Scientist: Which surface of the target, an antitoxin, does this antibody Fv cover?

Colleague: Mainly the N-terminal segment and a strand near the C-terminus, with their neighbouring loops.

Scientist: Here is the target: MKRIEINKYIVADPQVCHGKPTFVGTRVMVWQVLEMLSAGESSKQIMEAFSSLTERHIKAALDYASSITREGYVVINPKIQVPA

And here is the starting design: VH: QVQLPESGPRLVKPSETLSLTCSVSGESIIRTNQQFTWIRQHPGKGLEWIGNINSLGTTYYSPSLKTRLTISIDTSKNQFYLRLNSATAADTAVYYCARALKIVTLSGGVYPVIDVWGQGTTVTVSS VL: DIVMTQSPLSLPVTPGEPASISCRSSQSLLSDEGLNLVDWYLQKPGQSPQLLIYLGSFRASGVPDRFSGSGSGTYFTLKISRVEAEDVGVYYCMQGYTDTDTFGQGTKVEIK

Predicted complex (target, then binder):
């Protein structure tokens, strides 16, 4: 499977978390940070929970989420594929 | 609407460098949801993937061309480039640039898919 | 490198009839999510290739629903339910599984 660089801080690496987006050099998934933000946790609280992350990582997660929702992406549900 | 015209010399002498430019319009190539690709097609033959580059400058090259191949990107000019050193007659082809869009799944998967092609430019390598 | 082998290489068709093109990969192209990482392109005469089907079975924007794709990890099929004259050209499968993509040889579809 391909290793896909999403941006400077985020990668989809097939050898890390089954290719789910993670922060480069960590096993921290981007969705974990986004869920903490949506729950009202501050950047400081997130960095305390994940000491490998900086404010730039948190900003990169938001930039990625914004990019997905704005335009140009095709979002698919792989579970509606007819099994072979 | 994204367009990717190719440009560069149509005639290249053997041993010289084949150099092409892809000028992207309708989309900024700094956006990280995409990658940029070169493909060629020899006369009367099928498609051959050459290599790609992302907006961060990371490249992957076809193993058969890797030793002679450089792909580069200039986000300020909205262009990406192909350089193929030591050209031979076997490099005569139509060269296409293309854009791959990163498809995302609800499960978090990310898959690049080539969705837009340039019109192609013919390069002849001949004495 | 993954080898992609298309069959047939030449496919004469009668308008209004179904057509089927296959592609076989030298290894499995299934992603961890169960997607077949194969894309299908049509190059009409004198034109650049255009995307028809991506990730095994998804139609690209503007592609008629007479085109469909399926696969089983190593064997992939593009089907045209009713061929039209505008469908002539060369069809290519391409694998997107490895860091270095590869095309099949192409299948030339032409009217009998």
């Amino acid at each position: 499977m391909k290793r896909i660089e999403i941006n400077k801080y985020i990668v989809a690496d097939p050898q890390v978390c089954h290719g789910k987006p993670t922060f480069v050099g960590t096993r921290v998934m981007v969705w974990q940070v986004l869920e903490m933000l949506s729950a009202g946790e501050s950047s400081k609280q997130i960095m305390e929970a994940f000491s490998s992350l900086t404010e730039r990582h948190i900003k990169a997660a938001l930039d990625y989420a914004s990019s997905i929702t704005r335009e140009g992406y095709v979002v698919i549900n792989p579970k509606i594929q007819v099994p072979a | 609407q994204v367009q990717l015209p190719e440009s560069g010399p149509r005639l290249v002498k053997p041993s010289e460098t084949l150099s092409l430019t892809c000028s992207v319009s309708g989309e900024s190539i700094i956006r990280t949801n995409q990658q940029f690709t070169w493909i060629r097609q020899h006369p009367g033959k099928g498609l051959e993937w050459i290599g790609n580059i992302n907006s961060l400058g990371t490249t992957y090259y076809s193993p058969s061309l890797k030793t002679r191949l450089t792909i580069s990107i200039d986000t300020s000019k909205n262009q990406f480039y192909l350089r193929l050193n030591s050209a031979t007659a076997a490099d005569t082809a139509v060269y296409y640039c293309a854009r791959a869009l990163k498809i995302v799944t609800l499960s978090g998967g990310v898959y690049p898919v080539i969705d837009v092609w340039g019109q192609g430019t013919t390069v002849t390598v001949s004495s | 490198d993954i080898v992609m082998t298309q069959s047939p290489l030449s496919l004469p068709v009668t308008p209004g009839e179904p057509a089927s093109i296959s592609c076989r990969s030298s290894q499995s192209l299934l992603s961890d999510e169960g997607l077949n990482l194969v894309d299908w392109y049509l190059q009409k005469p004198g034109q650049s290739p255009q995307l028809l089907i991506y990730l095994g079975s998804f139609r690209a924007s503007g592609v008629p629903d007479r085109f469909s794709g399926s696969g089983s990890g190593t064997y992939f099929t593009l089907k045209i339910s009713r061929v039209e004259a505008e469908d002539v050209g060369v069809y290519y499968c391409m694998q997107g599984y490895t860091d270095t993509d590869t095309f099949g040889q192409g299948t030339k579809v032409e009217i009998k």

Numbering runs sequentially along each chain. What holds them together?

Colleague: Heavy CDR-H3 pairs its backbone with target V74 and I76, CDR-H2 hydrogen-bonds to target E5, and light CDR-L3 holds target M1 and K2. All structures and binding effects here are model predictions, not experimental findings.

Scientist: Explain how the first candidate, light T98D, changes binding.

Colleague: It leaves predicted binding about as is, so we keep the starting design. This CDR-L3 position only grazes target K2 with either residue, and the new charge finds no salt bridge. Heavy R31 loses a hydrogen bond to the target E71 backbone.

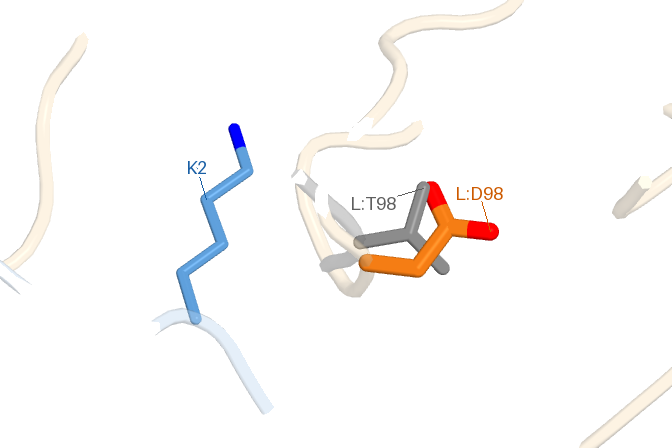
Light T98D near target K2, with the old side chain gray, the new one orange and target residues blue. These views use one predicted model apiece and draw its polar contacts as dashes; a bond that most other predictions lack is treated as absent in the text.

Scientist: Suppose heavy L56S/heavy L106T/light Y97L were introduced. What would happen?

Colleague: Binding would probably weaken sharply. Originally, heavy L56 rests against target E5 and N7, heavy L106 against V75 and N77, and light Y97 against M1. The mutant has no reliable modelled placement, so its contacts cannot tell us which mutation is responsible.

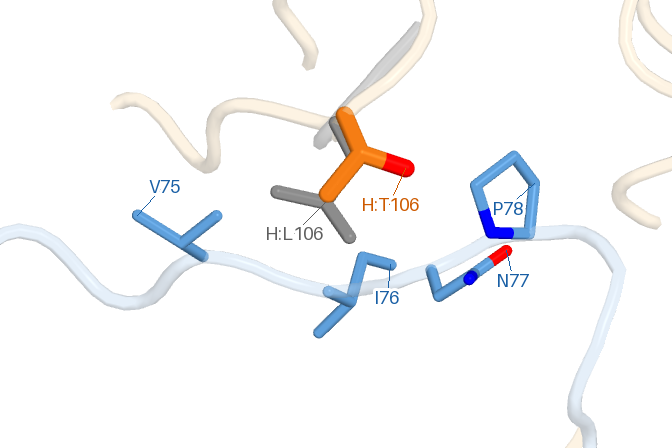
Heavy L106T with target V75, I76, N77 and P78.

Scientist: Characterise the binding outcome of heavy S107E/light G34D.

Colleague: Improved binding is predicted, making this the best design so far. In CDR-H3, heavy E107 keeps serine's backbone hydrogen bond to target K20, adding contact with P78 and a salt bridge with K79. Light D34, in CDR-L1, just brushes target Q81, while heavy V110 loses touch with I4. The charge pairing is a plausible cause, but the mutations arrive together.

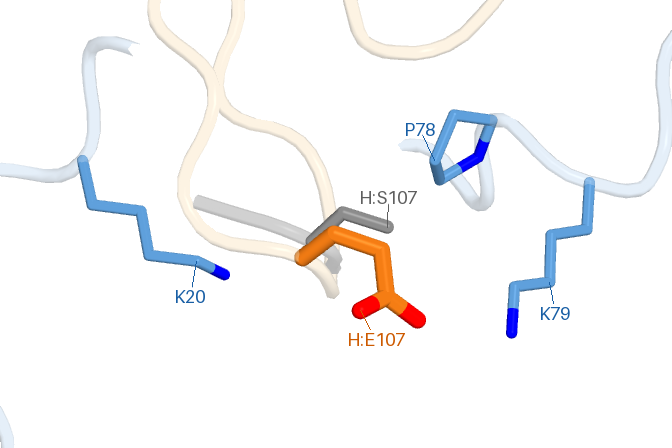
Heavy S107E with target K20, P78 and K79.

Scientist: Verdict on light Y97L alone?

Colleague: Strongly detrimental, by prediction. Like tyrosine, leucine touches target M1 and keeps the backbone hydrogen bond with K2, so the contacts don't explain the drop. Perhaps the broad ring fits methionine better. This mutation could account for the earlier triple's poor showing.

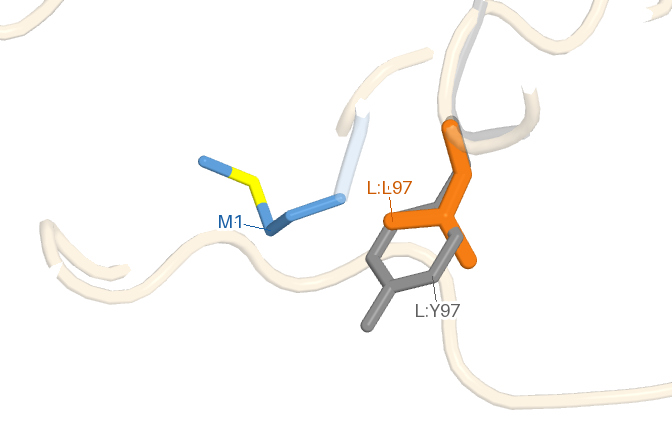
Light Y97L beside target M1.

Scientist: How does light Y97A change binding?

Colleague: It severely erodes predicted binding. The backbone bond with target K2 survives, but alanine does not reach M1. Light S31 also loses M1, although light L37 picks it up. Both replacements suggest that the tyrosine side chain matters, and it stays.

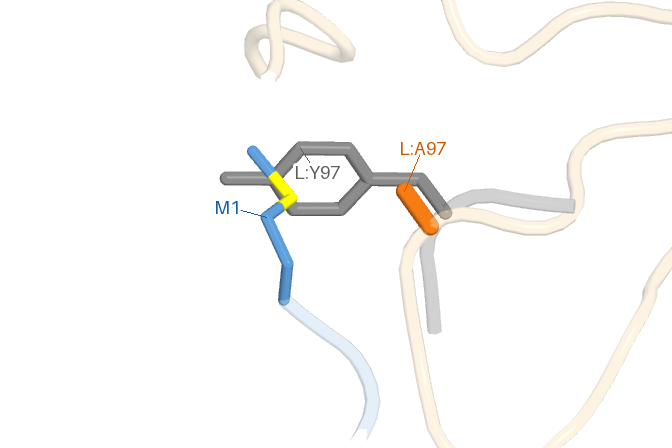
Light Y97A beside target M1.

Scientist: What would happen with heavy N54F?

Colleague: Binding would probably weaken, so asparagine stays. It hydrogen-bonds from CDR-H2 to target E5, whereas phenylalanine only lies against I4 and E5. Nonpolar contact seems a poor substitute for a polar partner beside that glutamate.

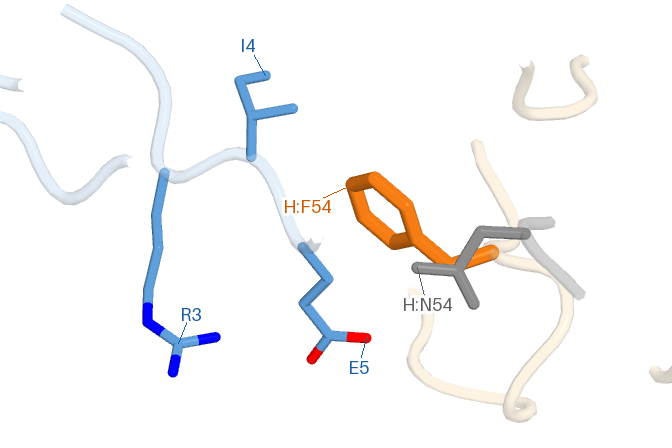
Heavy N54F with target R3, I4 and E5.

Scientist: Characterise the outcome of heavy P112L.

Colleague: Improved binding is expected, and we carry it forward. Both residues meet target I4 from CDR-H3, but with leucine, heavy V110 regains I4 and heavy K102 reaches Y73. Leucine may fit the hydrophobic isoleucine better, or removing proline may let the loop settle.

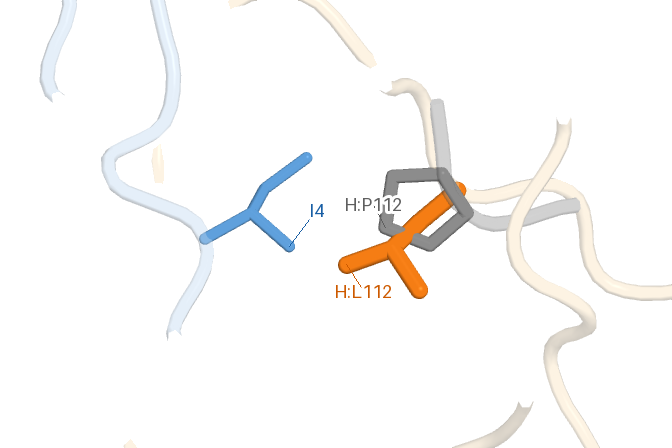
Heavy P112L against target I4.

Scientist: Verdict on light D99Q?

Colleague: Neutral in the predictions, so it is not adopted here. Aspartate in CDR-L3 skims target K2 and R3, while glutamine lies against K2 and hydrogen-bonds to the R3 backbone. Extra contacts bring no clear gain, perhaps because a negative charge near basic residues is lost.

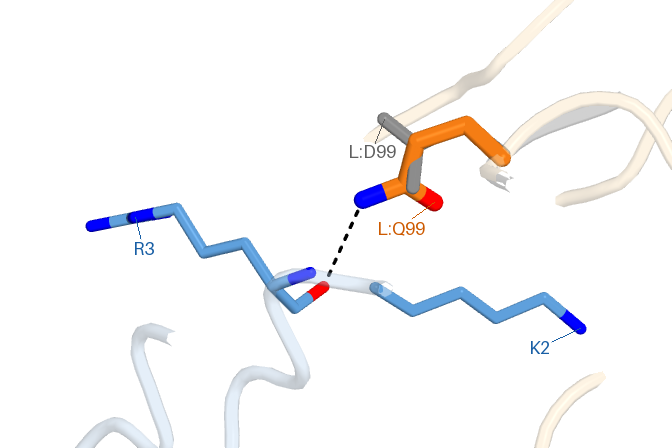
Light D99Q with target K2 and R3.

Scientist: Explain briefly how heavy F36Y changes binding.

Colleague: It boosts predicted binding and joins the best design so far. Neither residue makes lasting target contact, so the hydroxyl presumably acts indirectly, by adjusting CDR-H1. Heavy R31 gains a salt bridge with target E71, and heavy N33 trades its Y73 contact for hydrogen bonds to the E5 and I6 backbone. Heavy K102 loses its bond to E5.

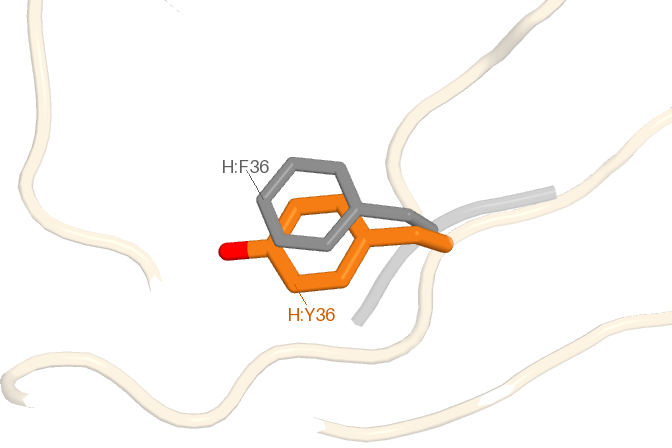
Heavy F36Y, with no target residue close enough to be drawn.

Scientist: Suppose light D99L were introduced.

Colleague: Binding would probably weaken greatly. Leucine presses against target K2, which aspartate only skims, and light Y54 loses target I76. Since glutamine is tolerated, this spot beside K2 and R3 appears to need polarity more than charge.

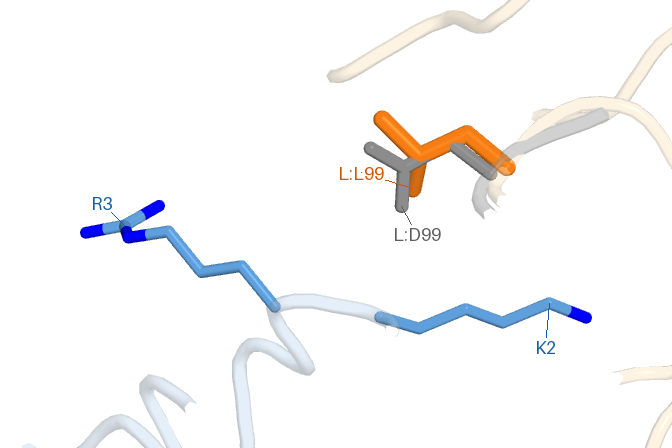
Light D99L with target K2 and R3.

Scientist: Characterise the outcome of heavy G108L/light G96E/light D99Q.

Colleague: Improved binding is predicted, and all three are carried forward. Heavy G108 in CDR-H3 merely skirts target K20 and P21, but leucine reaches W31, a natural hydrophobic partner. Light position 96, in CDR-L3, still only grazes target K2, and light Q99 again bonds to the R3 backbone. Heavy L106 loses target V75. D99Q alone is neutral on an earlier background, which points toward the other mutations without separating them.

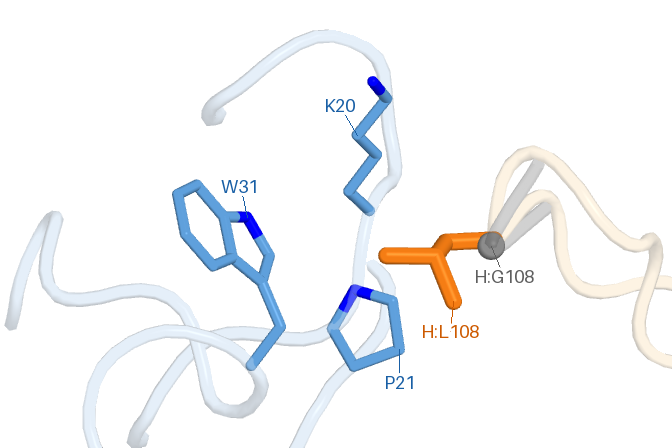
Heavy G108L with target K20, P21 and W31.

Scientist: Verdict on heavy Y60M?

Colleague: Predicted to be neutral, so tyrosine remains. It has only a glancing contact with target R3 from CDR-H2, and methionine has no lasting one. Light Q99 loses its bond to R3, at little apparent cost.

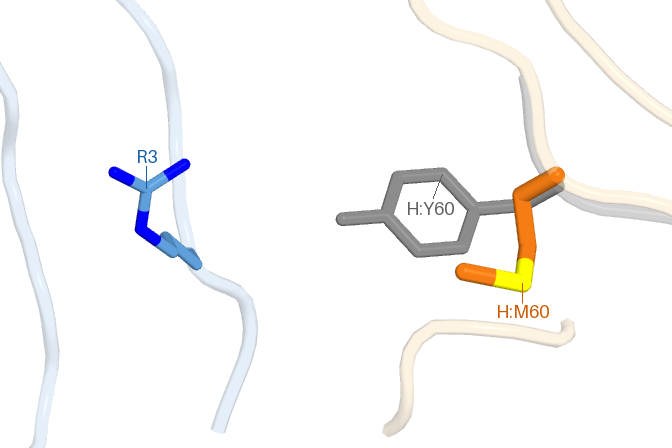
Heavy Y60M near target R3.

Scientist: How does heavy L108K/L112W change binding?

Colleague: It greatly erodes predicted binding. Lysine gives up target W31 and only brushes G19, K20 and P21, while tryptophan spreads from I4 onto K2. Heavy R31 loses its salt bridge, and heavy V104 loses target V75. Lost hydrophobic contact or crowding could each be responsible.

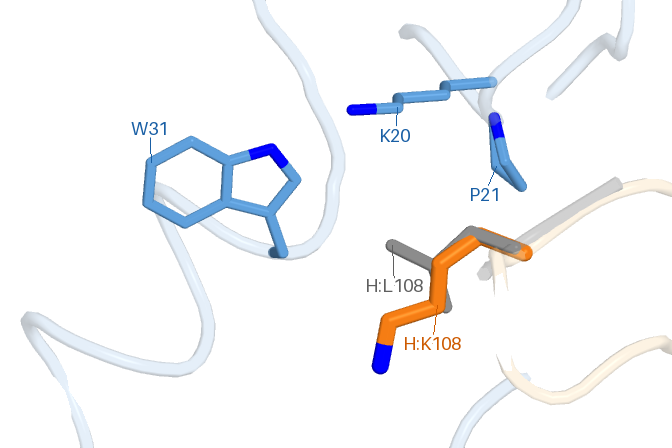
Heavy L108K with target K20, P21 and W31.

Scientist: What would happen with heavy L112M?

Colleague: Probably little change at all, so leucine stays. Methionine covers target I4 as leucine does, suggesting that either medium-sized hydrophobic side chain serves.

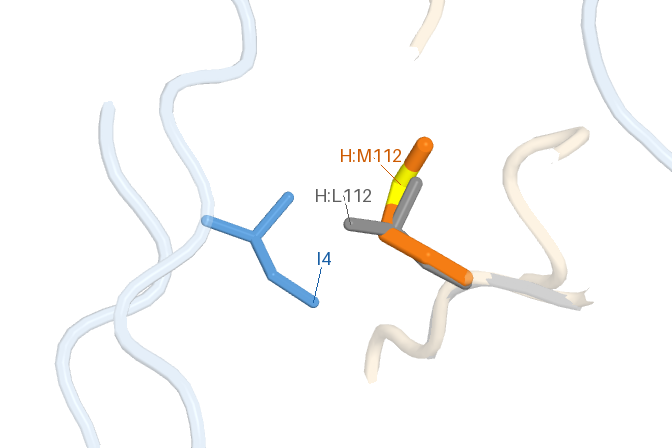
Heavy L112M against target I4.

Scientist: Characterise the outcome of heavy N54H/heavy E107Y/light E96W.

Colleague: Badly impaired binding is predicted. Heavy H54 still hydrogen-bonds to target E5, but now to its backbone. Heavy Y107 lies against target P78 and K79 without glutamate's salt bridge, and light W96 remains marginal to K2. Heavy N33, L56 and V110 also lose contacts. The missing charge pair may matter, but no mutation is isolated.

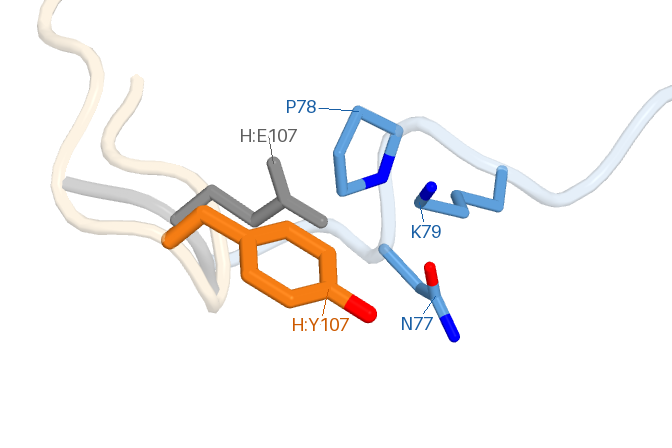
Heavy E107Y with target N77, P78 and K79.

Scientist: Verdict on light L35V?

Colleague: Detrimental, by prediction. Both residues touch target P78 from CDR-L1, so the contacts show no clear cause. The shorter valine may cover the proline ring less well.

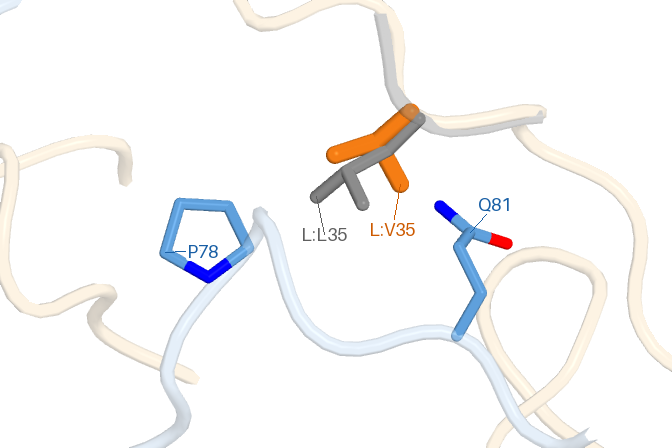
Light L35V with target P78 and Q81.

Scientist: Which design comes out best overall?

Colleague: The one with heavy F36Y/S107E/G108L/P112L and light G34D/G96E/D99Q. It is predicted to bind far better than the start, with a confidently modelled interface.

Its sequence is: VH: QVQLPESGPRLVKPSETLSLTCSVSGESIIRTNQQYTWIRQHPGKGLEWIGNINSLGTTYYSPSLKTRLTISIDTSKNQFYLRLNSATAADTAVYYCARALKIVTLELGVYLVIDVWGQGTTVTVSS VL: DIVMTQSPLSLPVTPGEPASISCRSSQSLLSDEDLNLVDWYLQKPGQSPQLLIYLGSFRASGVPDRFSGSGSGTYFTLKISRVEAEDVGVYYCMQEYTQTDTFGQGTKVEIK

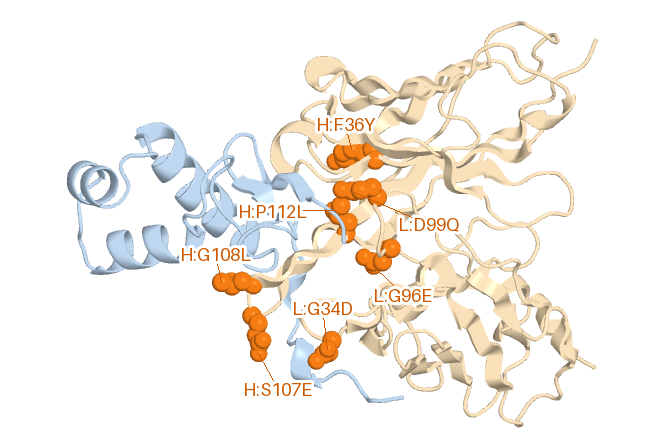
The final complex, with the target pale blue, the binder pale orange and side chains that differ from the start as orange spheres.

Scientist: So what does this target want from a binder?

Colleague: The predictions favor a CDR-H3 whose residues, heavy K102 to L106, run along target V74 to I76 with paired backbones and mostly nonpolar contacts. Around that core, they favor leucine or methionine at heavy 112 for target I4, tyrosine at light 97 for M1, and leucine at light 35 for P78. Glutamate at heavy 107 for target K79 and leucine at heavy 108 for W31 also look suitable, though both are supported only in combinations.

The polar edges favor asparagine at heavy 54 for target E5 and aspartate or glutamine at light 99, beside light D101's salt bridge with target K2. Tyrosine at heavy 36 seems to help from behind the interface. The predictions advise against shrinking light Y97 or L35, and against putting nonpolar side chains at heavy 54 or light 99, even where they add contact.